Antibody Substitutions at a Helix and Loop Site of a DUF1844 Protein

The site on this DUF1844 domain-containing protein from Myxococcota posed a mixed chemical problem. Its helices exposed aliphatic side chains beside charged ones, and an adjoining loop combined methionine and proline with acidic residues. An antibody Fv had to cover the nonpolar surface while leaving the polar groups either solvated or paired.

Target sequence: MAEQSVALGPVDFSTHVLSLASTALIAIGKMPAPDGEPHPVDLETGRHLIDVLGMLEVKTKGNLDEAESKLLGSLIYDLRVAFVDAQKTHGAT

Starting Fv: VH: QVQLVQSGAEVKKPGSSVKVSCKASGGTFNDFSVHWVRQAPGQGLEWIGRIVLYNGKTNYNQKFKGRATITADKSTSTAYMELSSLRSEDTAVYYCARESHNYLLGFDYWGQGTLVTVSS VL: QIQLTQSPSSLSASVGDRVTITCSASSSIYFLYWYQQKPGKAPKAWIYYTSYLQSGVPSRFSGSGSGTDYTLTISSLQPEDFATYYCQQIQSLPYTFGGGTKVEIK

Folding the sequences together gives this model.
């Protein structure tokens, strides 16, 4: 019998952006999916999630503490680099 | 707060099997993977495999495929690792560790370790 | 599989020294993790996402790197820092660890 509810971790900004970043990495084939199943690479979803993080950076400017700001900036940079690499490997056919 | 408590030390003969338990408490069992890592005396850390708790999916380091079996019992919040056909080089401390799939934290909680000694 | 090579395998240092440990990956990775282990104890999460310190880790610790080359640095070694440090990747299965770097008192 499978559990239908998903237990969510504590809600804070850093946790939320890490969750978005991990989802983006899974979508572009850079991390294994949490269910242990193979998933096709989905560059469109990956791009969308990276864009969401970029939007959050703009909307939160001036309202993040130093650690939050550094984390978000680092995640966006690393994800953009990862996305370019994924395009080279799995780009449009 | 999450805590992982492992079963006690074991002394085994070559060719036998061992089953180590890892009981989780103080958290939500189903949101994680449980990993097994071993450390031979004076040596480094070696990943054995994992179980994804919500669907039971397992992945093994190829070195242990065929000898290691990882299972979980949701009703007792306990994961298990069984290693068969034991040899002297399997003497090690066996750790369980938790990985949260919602965070990029790596292995954030570890059990205390279970010493398994395989003596000829 | 992605292999991680730590260097040095051991080092001796005095309190107050700056210590640098390296971890080299056999192919490019995006994130690296570090663990501290003291004798007879389980490893502890120490640094995640290459450079982000786990709660309770002193600010004298730092992590950096990208691609295949990563470092853990202790700016001024303290007595409680004598331990073995392991790097780890979680980018692809099987997950792998570096061979460890033992930091000892000179």
């Amino acid at each position: 019998m499978a559990e239908q509810s998903v237990a969510l971790g504590p809600v804070d900004f850093s946790t939320h952006v890490l969750s978005l970043a991990s989802t983006a990495l899974i979508a572009i084939g850079k991390m294994p999916a949490p269910d242990g199943e193979p998933h096709p690479v989905d560059l469109e979803t990956g791009r969308h999630l990276i864009d969401v993080l970029g939007m959050l950076e703009v909307k939160t400017k001036g309202n993040l503490d130093e650690a939050e700001s550094k984390l978000l900036g680092s995640l966006i940079y690393d994800l953009r680099v990862a996305f370019v690499d994924a395009q080279k490997t799995h780009g449009a056919t | 707060q999450v805590q992982l408590v492992q079963s006690g030390a074991e002394v085994k003969k070559p060719g036998s099997s061992v089953k180590v338990s890892c009981k989780a408490s103080g958290g939500t069992f189903n949101d994680f993977s449980v990993h097994w890592v071993r450390q031979a005396p004076g040596q480094g850390l070696e990943w054995i495999g994992r179980i994804v708790l919500y669907n039971g999916k397992t992945n093994y380091n190829q070195k242990f495929k065929g000898r290691a079996t990882i299972t979980a019992d949701k009703s007792t919040s306990t994961a298990y690792m069984e290693l068969s056909s034991l040899r002297s080089e399997d003497t090690a401390v066996y750790y369980c560790a938790r990985e949260s799939h919602n965070y990029l934290l790596g292995f954030d909680y570890w059990g205390q370790g279970t010493l398994v000694t395989v003596s000829s | 599989q992605i292999q991680l090579t730590q260097s040095p395998s051991s080092l001796s240092a005095s309190v107050g020294d700056r210590v640098t440990i390296t971890c080299s990956a056999s192919s490019s990775i995006y994130f690296l993790y570090w663990y501290q282990q003291k004798p007879g104890k389980a490893p502890k999460a120490w640094i995640y996402y290459t450079s982000y310190l786990q709660s309770g880790v002193p600010s004298r610790f730092s992590g950096s790197g990208s691609g295949t080359d990563y470092t853990l640095t202790i700016s001024s070694l303290q007595p409680e820092d004598f331990a073995t440090y392991y790097c780890q990747q979680i980018q692809s299965l099987p997950y792998t660890f570096g061979g460890g770097t033992k930091v000892e008192i000179k």

Residues are numbered sequentially along each chain, not by an antibody convention. All structures and effects were computed rather than measured, resting on a model's assessment of each predicted interface. Each variant was built on the current lead, initially the starting Fv, and compared with it.

1. Heavy-chain V52L+K57L altered two CDR-H2 residues: Val52 lay against target Pro34 and Asp35, and Lys57 formed a salt bridge with target Glu37. The variant was predicted to bind worse and was set aside. It could not be placed reliably on the target, so a lost charge pair and crowding at position 52 remained only possible explanations.

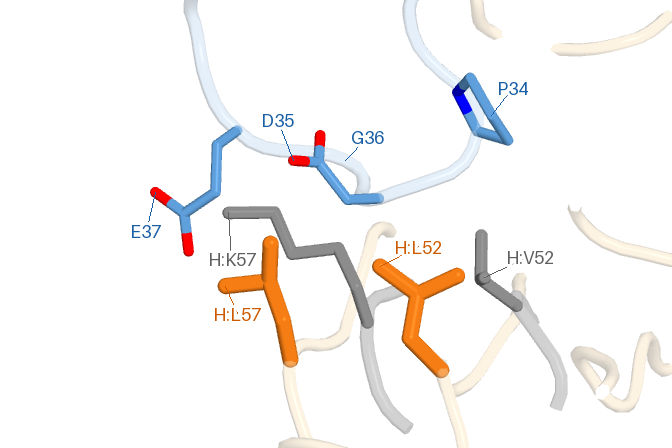
Heavy-chain V52L+K57L beside target Pro34 to Glu37, with old side chains in gray, new ones in orange and target residues in blue. Dashes in these pictures mark polar contacts in a single prediction; the discussion ignores those that don't recur across predictions.

2. Heavy-chain N30K+V52L paired the same replacement of Val52 with one at CDR-H1 Asn30, which had no stable target contact. The modelled interaction weakened, again without a dependable binding geometry. The shared leucine suggested that the target loop left little room at position 52, although that substitution was never tested alone.

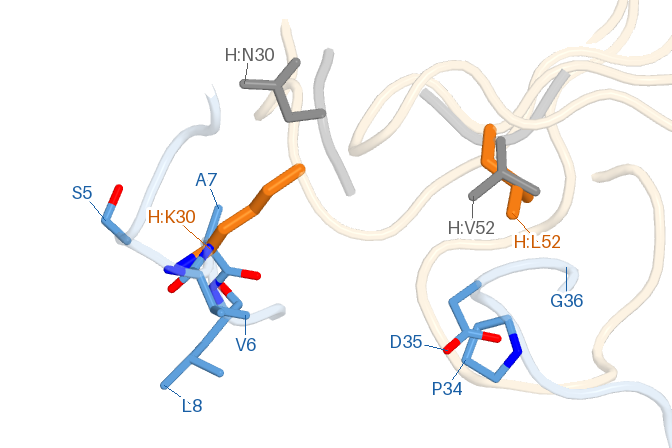
Heavy-chain N30K+V52L superimposed on the current lead's pose, near target Ser5 to Leu8 and Pro34 to Gly36.

3. In heavy-chain R50Q + light-chain Y49V, the original CDR-H2 arginine grazed target Ala33 and Gly36, while the CDR-L2 tyrosine covered target Leu75 and hydrogen-bonded to Asp78. Predicted binding was essentially unchanged, and the current lead stayed. Gln50 made no lasting contact, and Val49 met target Leu18. Light-chain Phe31 picked up target Leu75, perhaps offsetting the missing tyrosine, while light-chain Leu93 left target Pro32.

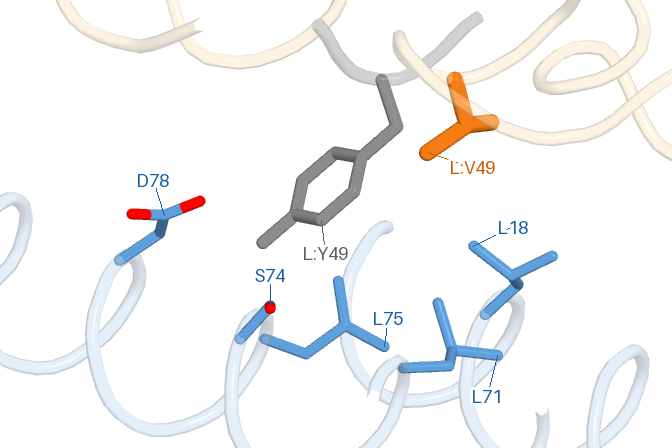
Light-chain Y49V among target Leu18, Leu71, Ser74, Leu75 and Asp78.

4. Light-chain Q91L+L93F changed CDR-L3, where Gln91 skimmed target Lys30, Met31 and Pro32, and Leu93 rested on that proline. This variant was predicted to bind better and became the current lead. Leu91 remained peripheral, and Phe93 kept the proline contact. The pose shifted, bringing heavy-chain Leu104 onto target Ala21 and letting light-chain Tyr52 hydrogen-bond to the backbone of target Leu71. Aromatic rings often stack well on proline, but neither substitution could be credited separately.

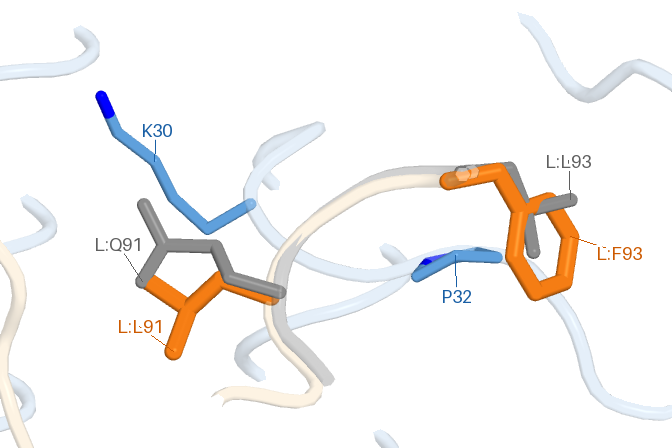
Light-chain Q91L+L93F with target Lys30 and Pro32.

5. Heavy-chain Y103P replaced a CDR-H3 tyrosine that, in the shifted pose, touched target Ile26, Met31 and Pro34. The modelled interaction became much stronger, and the substitution was carried forward. Pro103 sat against target Ser22 and Met31. Its compact ring may have fitted better between helix and loop, while restricting the CDR-H3 backbone to a suitable shape.

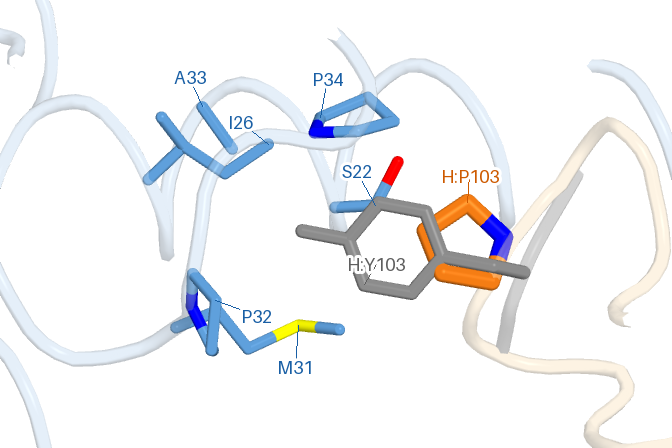
Heavy-chain Y103P with target Ser22, Ile26 and Met31 to Pro34.

6. Heavy-chain D31Y+R98M involved CDR-H1 Asp31, which lacked a consistent target partner, and Arg98 at the base of CDR-H3, which just reached target Ala7. Predicted binding worsened, and the pair was dropped. Tyr31 met target Val6, Met98 held no persistent contact, and light-chain Tyr52 gained a hydrogen bond to the backbone of target Lys70. These contacts did not explain the decline.

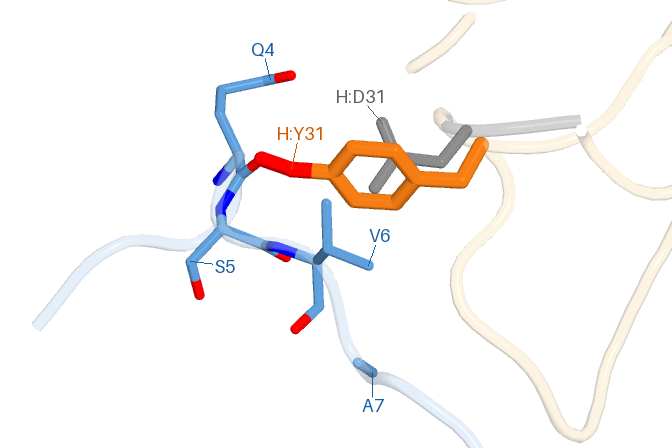
Heavy-chain D31Y near target Gln4 to Ala7.

7. Heavy-chain F32R put a charged side chain in place of a CDR-H1 ring that leaned on target Ala7. The modelled interaction held roughly steady, and the substitution was not retained. Arg32 found no regular partner, suggesting that this contact near the target's N-terminus contributed little.

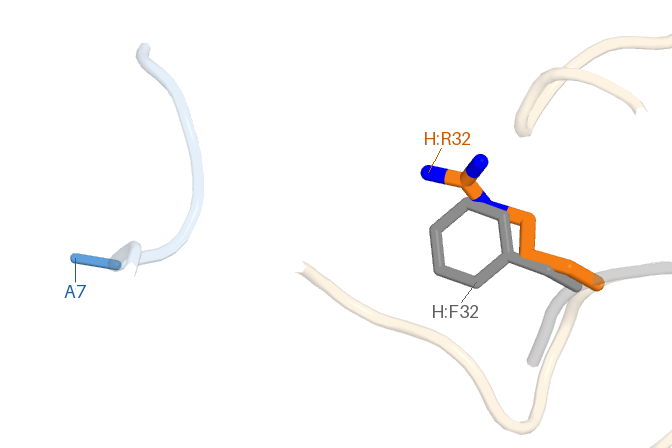
Heavy-chain F32R beside target Ala7.

8. Heavy-chain N102L exchanged a polar CDR-H3 residue, in contact with target Leu18, for a nonpolar one of similar size. The variant was predicted to bind about as well as the current lead, which was kept. Leu102 reached target Thr15 and Ser19 instead of Leu18, and heavy-chain Leu104 lost target Ser22. The gains and losses plausibly cancelled.

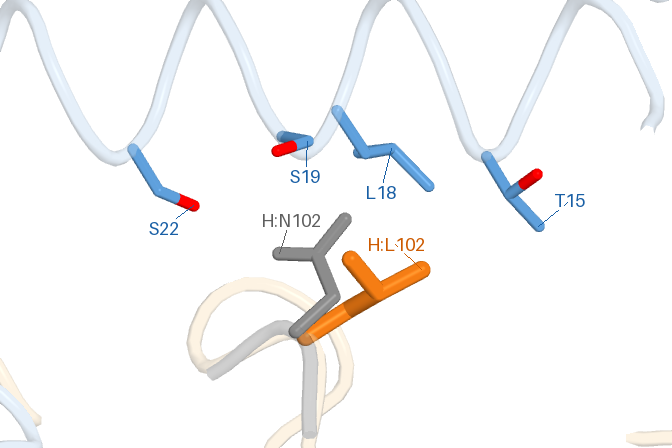
Heavy-chain N102L with target Thr15, Leu18, Ser19 and Ser22.

9. Light-chain F31L removed the CDR-L1 ring that covered target Leu25. A large weakening of the modelled interaction followed. Leu31 scarcely reached that residue, and neighbouring light-chain Tyr30 moved onto it, giving up target Val81 and its hydrogen bond to Asp85. The phenylalanine therefore seemed both to bury nonpolar surface and to position its neighbour.

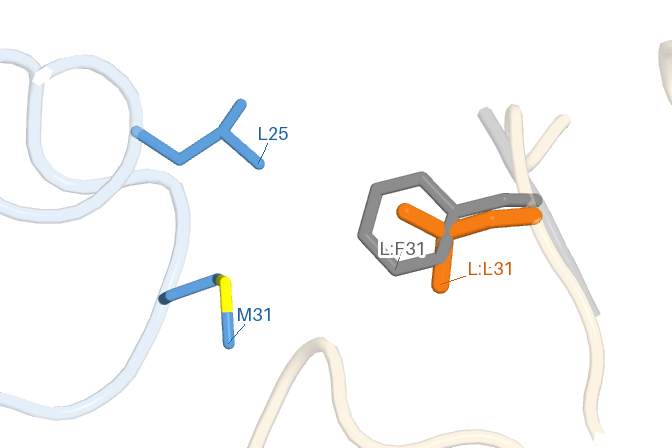
Light-chain F31L with target Leu25 and Met31.

10. Light-chain Y30N shortened that neighbour, which lay across target Val81 and Ala82 and hydrogen-bonded to Asp85. The variant was predicted to bind far worse. Asn30 made only a glancing contact with target Asp78. Although an amide can donate hydrogen bonds, it apparently lacked both the reach and the nonpolar face of tyrosine.

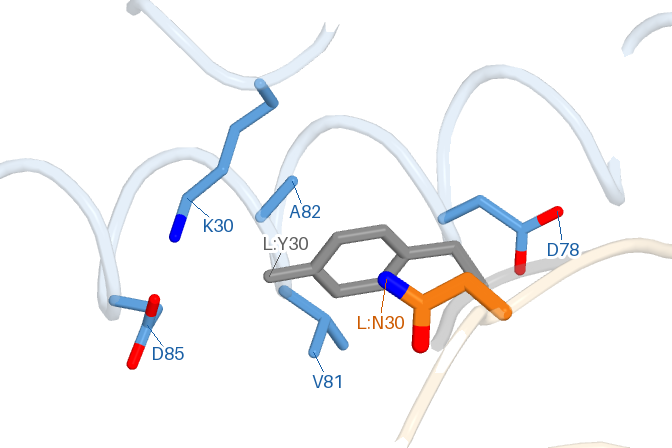
Light-chain Y30N among target Lys30, Asp78, Val81, Ala82 and Asp85.

11. Light-chain Y49A truncated the tyrosine that engaged target Leu75 and Asp78. The modelled interaction grew much weaker. Ala49 only brushed target Leu18, and the pose moved, separating heavy-chain Asn102, Pro103 and Leu104 from target Leu18, Ser22 and Leu25, respectively. Tyr49 probably anchored the current arrangement. The tolerance of valine in variant 3 may have depended on the earlier pose or the accompanying substitution.

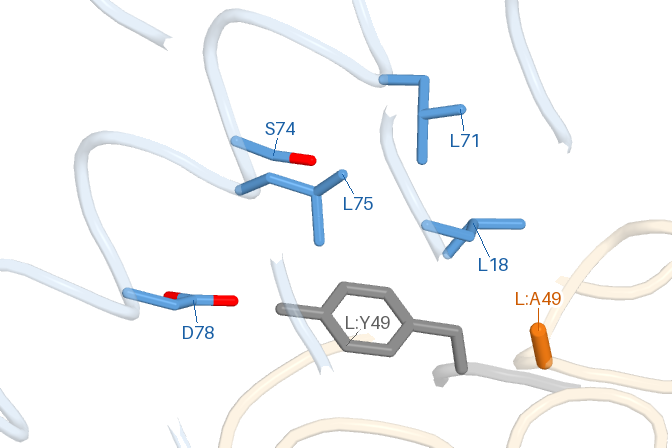
Light-chain Y49A among target Leu18, Leu71, Ser74, Leu75 and Asp78.

12. Heavy-chain V52A trimmed the CDR-H2 valine, which now contacted target Asp35. There was no appreciable change in predicted binding, and valine was kept. Ala52 made slight contact with target Pro34, while heavy-chain Arg50 hydrogen-bonded to that proline's backbone and heavy-chain Tyr54 and Lys57 settled on target Pro34 and Asp35, respectively. These neighbours appeared to compensate for the smaller side chain.

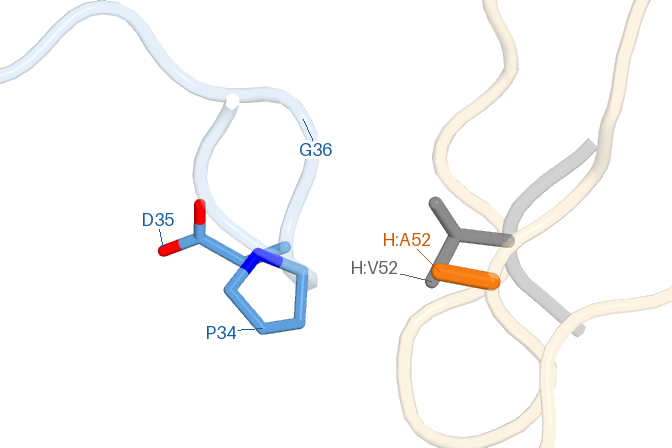
Heavy-chain V52A beside target Pro34, Asp35 and Gly36.

13. Heavy-chain T28S + light-chain L91W altered two marginal contacts, those of CDR-H1 Thr28 with target Ser5 and of CDR-L3 Leu91 with target Lys30 to Pro32. Binding was predicted to be much worse. Ser28 grazed target Gln4, Trp91 pressed against target Lys30, and heavy-chain Asn102 gained target Ser19. The indole may have been too bulky beside the loop, but the contacts showed no clear cause and the substitutions were not separated.

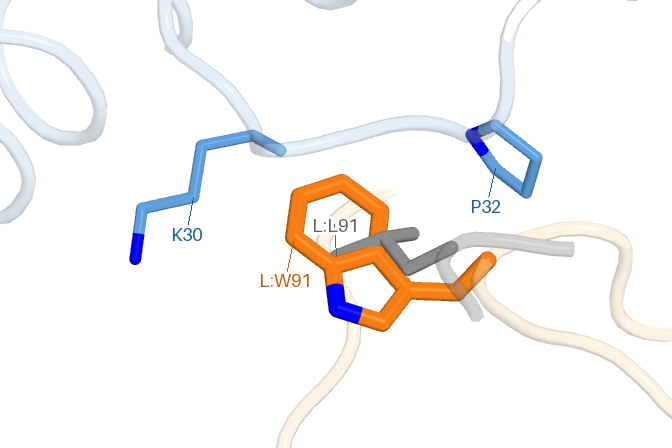
Light-chain L91W with target Lys30 and Pro32.

14. Heavy-chain N55R replaced the CDR-H2 asparagine that hydrogen-bonded to the backbone of target Asp35. The modelled interaction became weaker. Arg55 formed salt bridges with target Asp35 and Glu37, but the backbone bond was gone. Exposed charge pairs carry costs in desolvation and side-chain freedom, which may have made them a poor exchange for a well-placed amide.

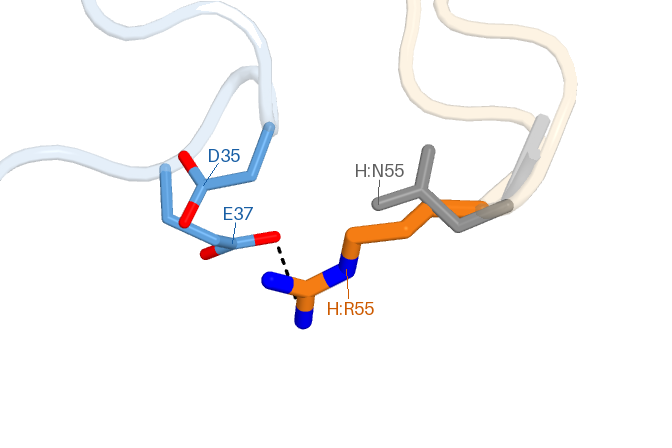
Heavy-chain N55R with target Asp35 and Glu37.

15. Light-chain Y49F deleted only the hydroxyl of the tyrosine that rested on target Leu75 and bonded to Asp78. Predicted binding fell sharply. Phe49 preserved the leucine contact but could not form the hydrogen bond. This implied that, in this pose, the carboxylate needed a polar partner and the ring alone was insufficient.

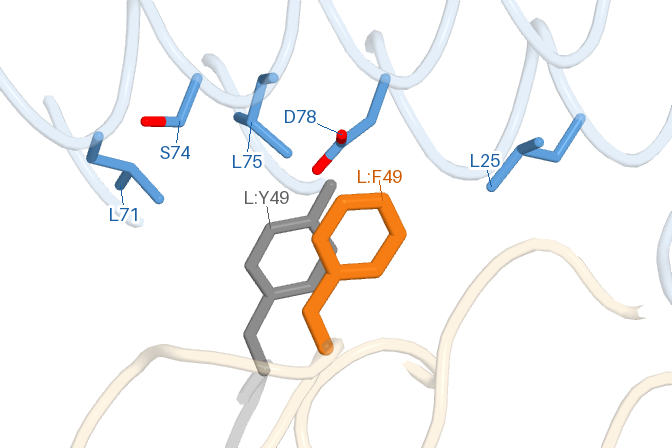
Light-chain Y49F among target Leu25, Leu71, Ser74, Leu75 and Asp78.

16. Heavy-chain N102I placed a β-branched side chain where Asn102 touched target Leu18. The variant was predicted to bind better and became the current lead. Ile102 kept Leu18 while adding target Thr15 and Ser19, and the backbone of heavy-chain Leu104 gained a hydrogen bond to target Ser22. Since leucine had made no clear difference here, the benefit probably depended on shape as well as hydrophobicity.

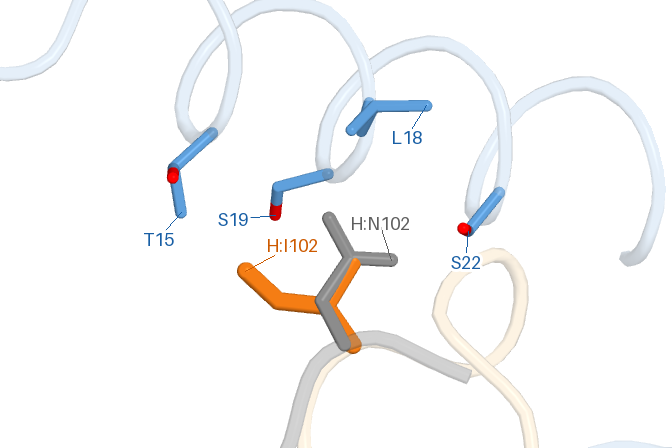
Heavy-chain N102I with target Thr15, Leu18, Ser19 and Ser22.

Variant 16 was the best design overall, carrying heavy-chain N102I+Y103P and light-chain Q91L+L93F. It was predicted to bind far better than the starting Fv, and its interface was modelled with confidence.

Final Fv: VH: QVQLVQSGAEVKKPGSSVKVSCKASGGTFNDFSVHWVRQAPGQGLEWIGRIVLYNGKTNYNQKFKGRATITADKSTSTAYMELSSLRSEDTAVYYCARESHIPLLGFDYWGQGTLVTVSS VL: QIQLTQSPSSLSASVGDRVTITCSASSSIYFLYWYQQKPGKAPKAWIYYTSYLQSGVPSRFSGSGSGTDYTLTISSLQPEDFATYYCQQILSFPYTFGGGTKVEIK

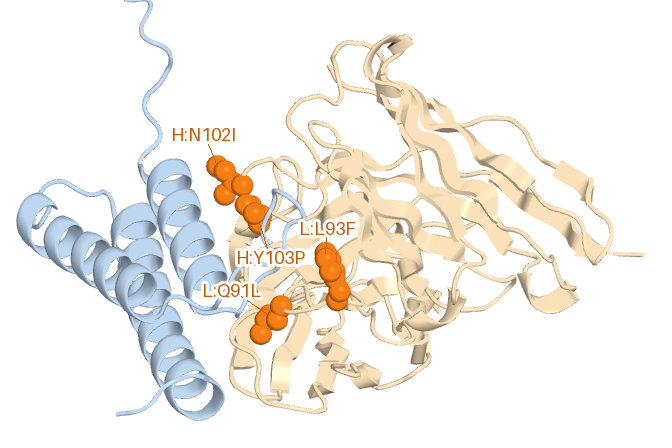
The final complex, with the target in pale blue, the Fv in pale orange and side chains that differ from the start as orange spheres.

Taken together, the predictions favored a compact, nonpolar CDR-H3 against the target surface running from Thr15 to Leu25 and on to Met31. Heavy-chain Ile102 and Pro103 each improved the modelled interaction, alongside the unchanged Leu104 and Leu105. From the light chain they favored aromatic residues: Phe31 over target Leu25, and Tyr30 and Tyr49, whose rings covered helical surface while their hydroxyls bonded to target Asp85 and Asp78, respectively. At the target loop, the preferred residues were heavy-chain Asn55, a short backbone-binding amide, and the light-chain pair Leu91 and Phe93, with the ring on target Pro32.

The clearest things to avoid in this pose were shrinking light-chain Tyr30, Phe31 or Tyr49, removing the Tyr49 hydroxyl, and trading the backbone bond of heavy-chain Asn55 for salt bridges. Extra bulk at heavy-chain position 52 or beyond leucine at light-chain position 91, loss of heavy-chain Lys57, and heavy-chain D31Y+R98M were also disfavored, although that evidence came only from paired substitutions.